Scientist: The target is a Roadblock/LAMTOR2 domain-containing protein from the Microgenomates group: MDNQPQPNQYQQVLTDLIKKQMVMLGPNVALGQARKVAGLTVSDDGTVSSISGDPQAVLSAVAKQYMALSGAIAQMTLESIIAKYPGIKI

The starting antibody Fv is: VH: EVQLVQSGAEVKKPGSSVKVSCKASGGTFSTDINSWVRQAPGQGLEWMGGIILFFGTINYAQKFQGRVTITADESTSTAYMELSSLRSEDTAVYYCARFPFFYTNNGDNVNSWGQGTLVTVSS VL: NFMLTQPHSVSESPGKTVTISCTRSSGSFDKLSVYWYQQRPGSAPTTVIYRNNKRPSGVPDRFSGSIDSSSNSASLTISGLKTEDEADYYCQSYDLRTFYVVFGGGTKLTVL

Where do they meet?

Colleague: On a mostly helical surface between target Gln56 and Ile90, mixing nonpolar residues such as Met67 and Ile82 with polar Lys64, Gln75 and Glu79. Antibody residues carry H: or L: for heavy or light chain, numbered sequentially along each; target residues have no prefix. All structures and binding changes here are computed, not measured in a lab.

Scientist: True or false: H:Phe101Arg, in CDR-H3, would favor binding.

Colleague: False; predicted binding falls sharply. The phenylalanine rests against Met67 and Gln75, and its backbone hydrogen-bonds to Gln75. With arginine, no reliable complex emerges, perhaps because a charge suits the methionine surface poorly.

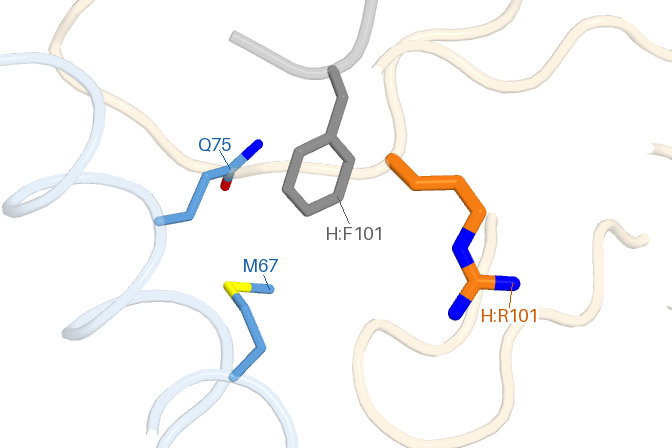
H:Phe101Arg overlaid on the earlier pose near Met67 and Gln75, with the old side chain gray, the new orange and target residues blue. Dashes in these pictures mark polar contacts in a single prediction; a bond that most other predictions lack is treated as absent in the text.

Scientist: Up, down or flat: what does L:Arg97His do in CDR-L3?

Colleague: Far down, in the prediction. Arginine lies against Ala68, whereas the histidine variant has no dependable placement. A short, rigid ring may fit badly where a flexible chain sits.

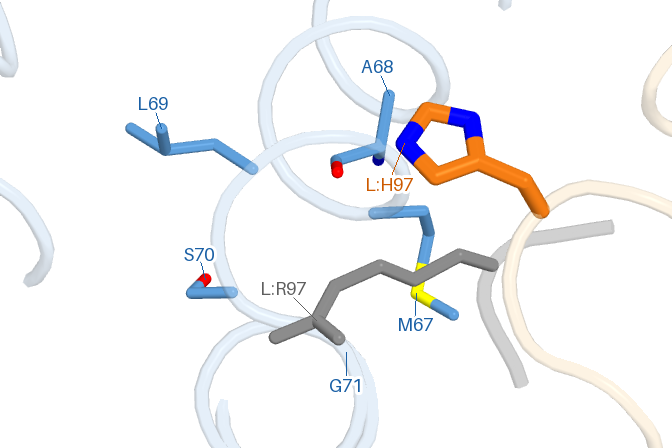
L:Arg97His overlaid on the earlier pose, beside target Met67 through Gly71.

Scientist: Would H:Phe54Ile, in CDR-H2, leave binding unaffected?

Colleague: No, a large drop is expected. The ring touches Ser60, Ala63 and Ile90, with a backbone hydrogen bond to Ser60. Isoleucine leaves the docking uncertain, suggesting that hydrophobicity alone cannot replace the ring's reach.

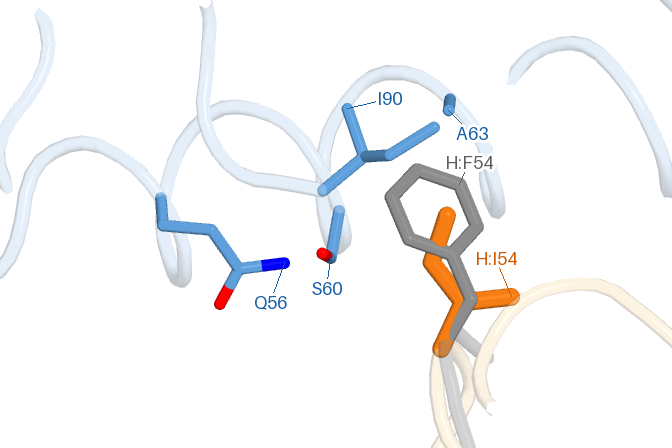
H:Phe54Ile overlaid on the earlier pose, with Ser60, Ala63 and Ile90.

Scientist: Should H:Phe101Trp go into affinity maturation?

Colleague: No; it seems to undermine modelled binding badly. The Met67 and Gln75 contacts give way to an uncertain arrangement. Tryptophan is aromatic too, but may be too bulky.

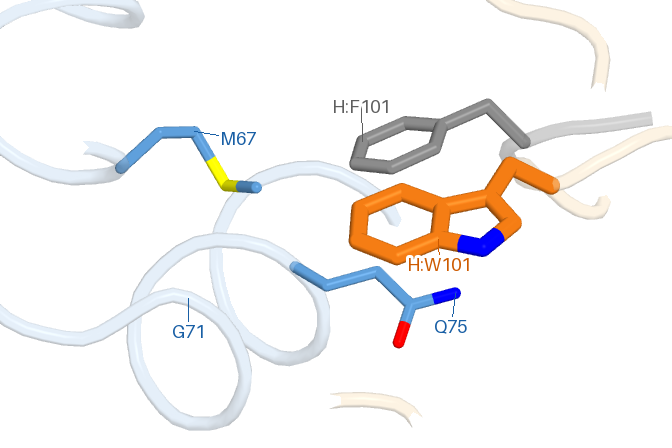
H:Phe101Trp with target Met67, Gly71 and Gln75.

Scientist: True or false: H:Phe55Arg, in CDR-H2, would favor binding.

Colleague: False; the prediction is far worse. Phenylalanine covers Ala63, Lys64 and Met67, its backbone bonding to Lys64. The variant cannot be placed reliably; arginine plausibly sacrifices packing while bringing like charges together.

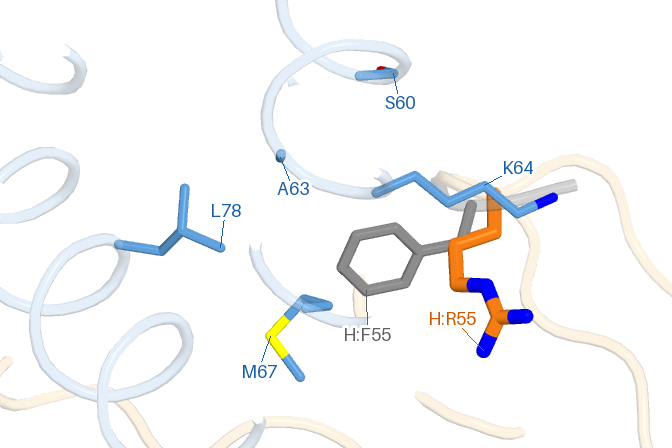
H:Phe55Arg overlaid on the earlier pose, near Ala63, Lys64 and Met67.

Scientist: Up, down or flat for L:Arg97Met?

Colleague: Flat, as computed. Methionine keeps the Ala68 contact and adds Met67, so the positive charge looks dispensable. The starting sequence remains the working design.

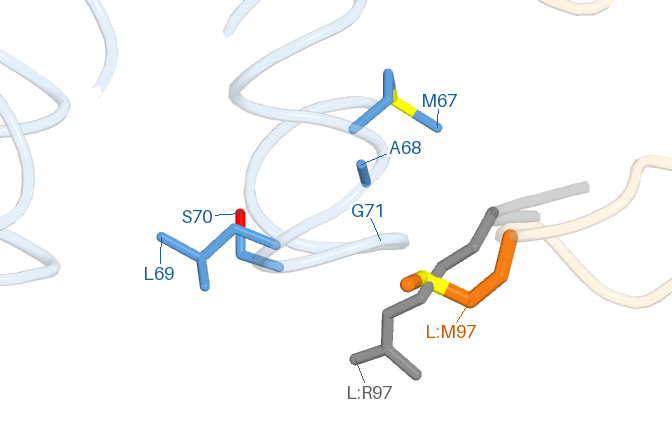
L:Arg97Met beside target Met67 through Gly71.

Scientist: Is it true that H:Phe101Leu would leave binding unaffected?

Colleague: No, predicted binding drops steeply, and no trustworthy pose remains. Leucine is nonpolar, but probably cannot reproduce the ring's flat face against Met67 and Gln75.

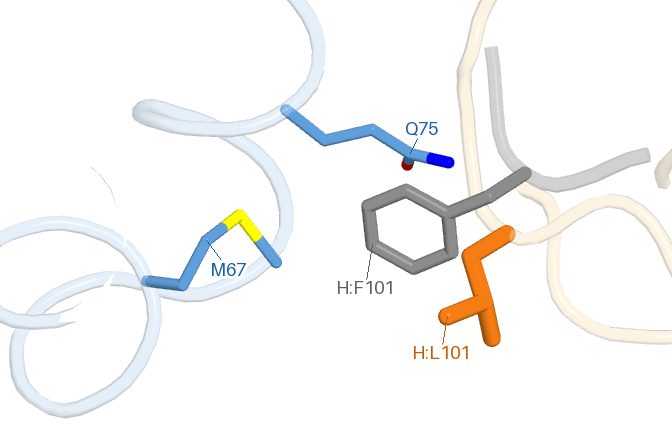
H:Phe101Leu overlaid on the earlier pose, with Met67 and Gln75.

Scientist: Should H:Thr57Tyr, in CDR-H2, go forward?

Colleague: No; it is expected to weaken binding. Threonine only grazes Lys64, and with tyrosine the complex becomes uncertain. That slight contact explains little, though a large ring might crowd the loop.

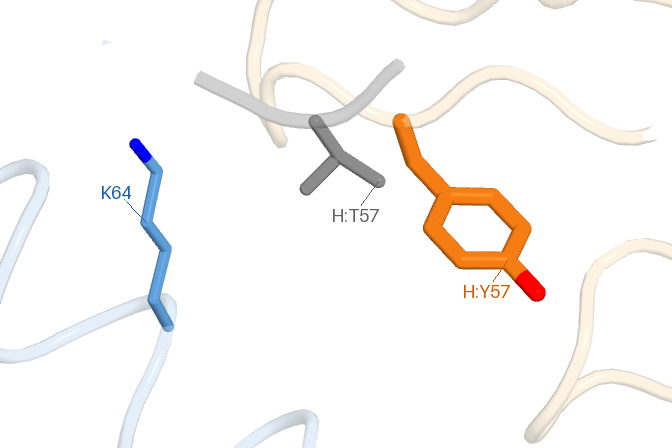
H:Thr57Tyr with target Lys64.

Scientist: True or false: H:Thr104Arg, in CDR-H3, would favor binding.

Colleague: True; predicted binding improves greatly, and this becomes the working design. Threonine has no consistent contact, while arginine reaches Ile82 and hydrogen-bonds to the Ile90 backbone. H:Phe102 also gains Ile90 packing, although H:Ser30 loses its bond there. Arginine's length and hydrogen-donating tip probably let it serve both purposes.

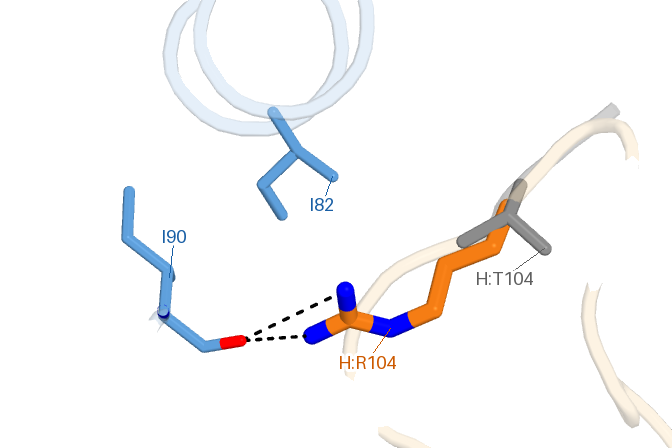
H:Thr104Arg with target Ile82 and Ile90.

Scientist: Up, down or flat for L:Arg51His, in CDR-L2?

Colleague: Sharply down, by prediction. The salt bridge to Glu79 disappears, and histidine, shorter and mostly neutral, makes no lasting contact. H:Arg104 also loses Ile82 and Ile90, and H:Phe102 loses Ile90, so the bridge may help position the wider interface.

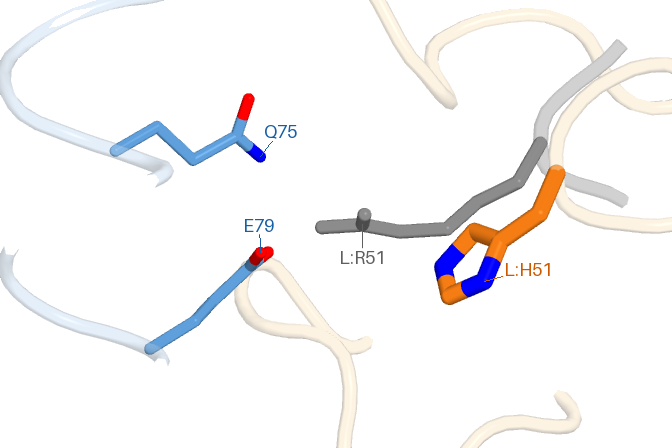
L:Arg51His with target Gln75 and Glu79.

Scientist: Would H:Phe101Thr leave binding unchanged?

Colleague: No, computed binding falls heavily, with no convincing placement. Small, polar threonine presumably cannot cover Met67 and Gln75 as the ring does.

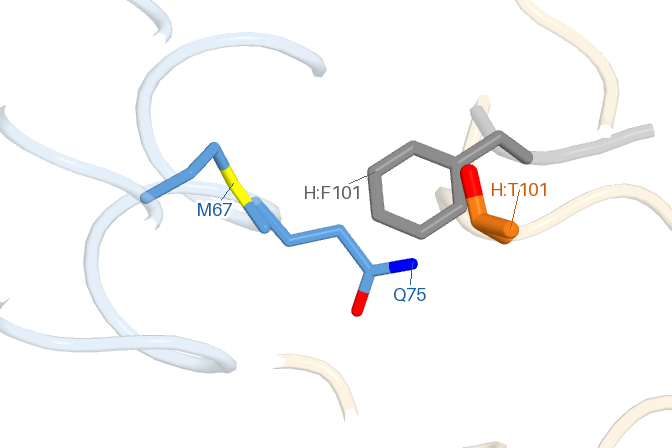
H:Phe101Thr overlaid on the earlier pose, with Met67 and Gln75.

Scientist: Should H:Gly56Asp, in CDR-H2, go into affinity maturation?

Colleague: Yes; it boosts predicted binding and joins the working design. Both residues merely brush Lys64, and H:Tyr103 loses packing against Glu79 in this round, so contacts do not explain the gain. Longer-range attraction between aspartate and that lysine is one possibility.

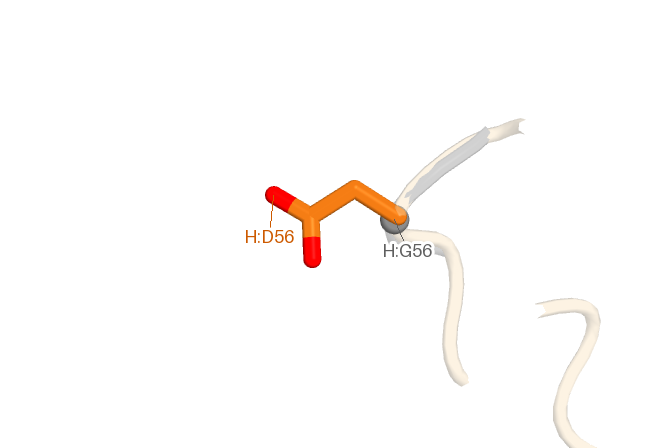
H:Gly56Asp, with no target residue close enough to draw.

Scientist: True or false: L:Leu96Ser, in CDR-L3, would favor binding.

Colleague: True; modelled binding improves, and the swap is kept. Leucine touches Gly71, Ala72 and Gln75; serine retains Gly71 and hydrogen-bonds to Gln75. L:Asp30 now meets Ala72, and L:Leu32 meets Gln75 and Met76, though L:Arg97 loses a bond to the Leu69 backbone. The smaller side chain may let CDR-L1 settle closer.

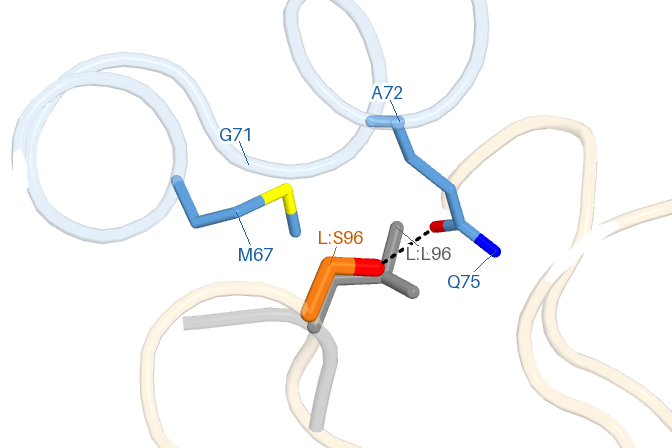
L:Leu96Ser with target Gly71, Ala72 and Gln75.

Scientist: Up, down or flat for H:Phe54Ser?

Colleague: Far down, as predicted. Serine trades the ring's packing on Ser60 and Ile90 for a hydrogen bond to the Ile90 backbone. H:Arg104 loses its own bond there, L:Asp30 loses Ala72, and L:Leu32 loses Gln75. One polar contact apparently cannot compensate.

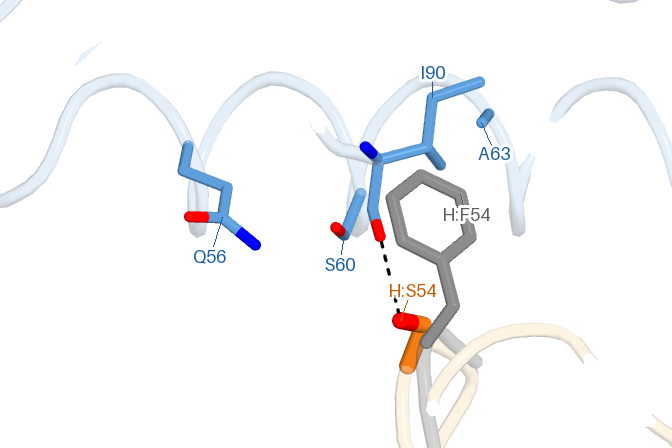
H:Phe54Ser with target Ser60, Ala63 and Ile90.

Scientist: Is it true that H:Thr31Gln, in CDR-H1, would leave binding unaffected?

Colleague: No, expect a large drop. Threonine sits against Ile90, which glutamine scarcely contacts. H:Ser30 regains its Ile90 bond, but H:Phe102 and H:Arg104 lose their contacts there, and L:Ser96 loses its Gln75 bond. The longer side chain may disturb the fit around Ile90.

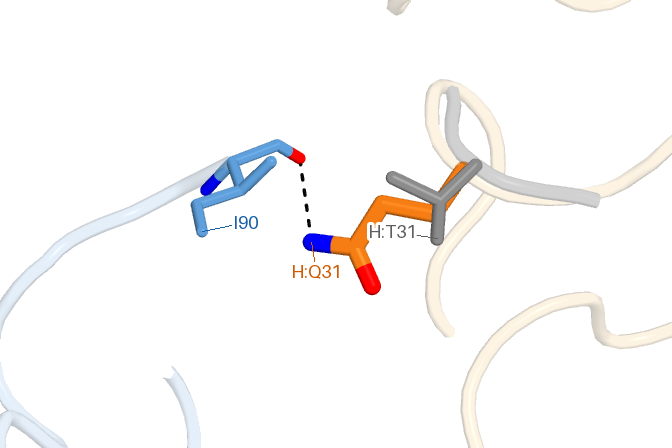
H:Thr31Gln with target Ile90.

Scientist: Should L:Arg97Ser go forward?

Colleague: Optional; predicted binding is about the same, so the working design keeps arginine. Serine preserves the Ala68 contact and adds a bond to the Met67 backbone. Length therefore seems unnecessary here, and histidine's trouble may be its shape.

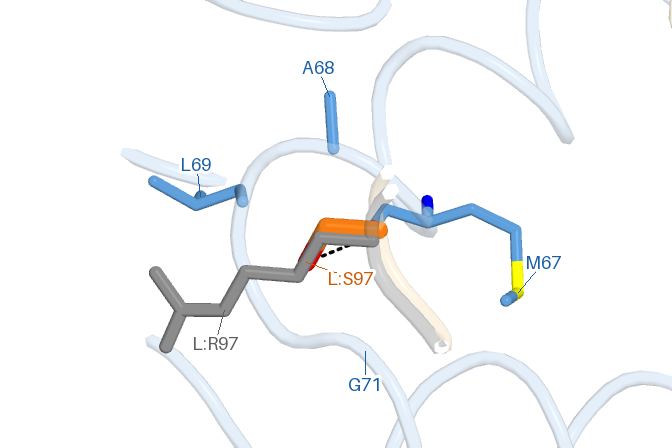
L:Arg97Ser with target Met67, Ala68, Leu69 and Gly71.

Scientist: Which design ranks best overall?

Colleague: H:Gly56Asp + H:Thr104Arg + L:Leu96Ser, with a confidently modelled interface and far better predicted binding than the start: VH: EVQLVQSGAEVKKPGSSVKVSCKASGGTFSTDINSWVRQAPGQGLEWMGGIILFFDTINYAQKFQGRVTITADESTSTAYMELSSLRSEDTAVYYCARFPFFYRNNGDNVNSWGQGTLVTVSS VL: NFMLTQPHSVSESPGKTVTISCTRSSGSFDKLSVYWYQQRPGSAPTTVIYRNNKRPSGVPDRFSGSIDSSSNSASLTISGLKTEDEADYYCQSYDSRTFYVVFGGGTKLTVL

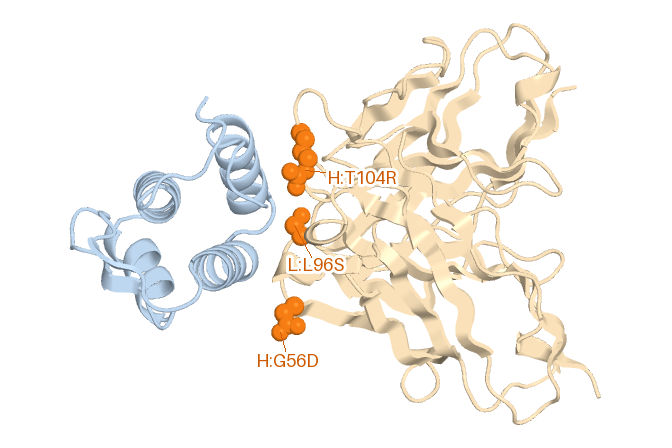
The whole final complex, target pale blue and binder pale orange, with side chains that differ from the start as orange spheres.

Scientist: What does this target want from a binder?

Colleague: The predictions favor aromatic packing from H:Phe54, H:Phe55 and H:Phe101 across Ser60, Met67 and Gln75, plus a salt bridge from L:Arg51 to Glu79. Around Ile90 they favor compact H:Thr31 and long, hydrogen-donating H:Arg104, alongside H:Phe102, which no swap tests. Small, polar L:Ser96 suits Gln75, and acidic H:Asp56 helps for less certain reasons.

They disfavor replacing H:Phe101, even with tryptophan or leucine, giving up either CDR-H2 ring, or enlarging H:Thr31 to glutamine or H:Thr57 to tyrosine. L:Arg97 tolerates methionine or serine, but histidine is disfavored both there and in place of L:Arg51.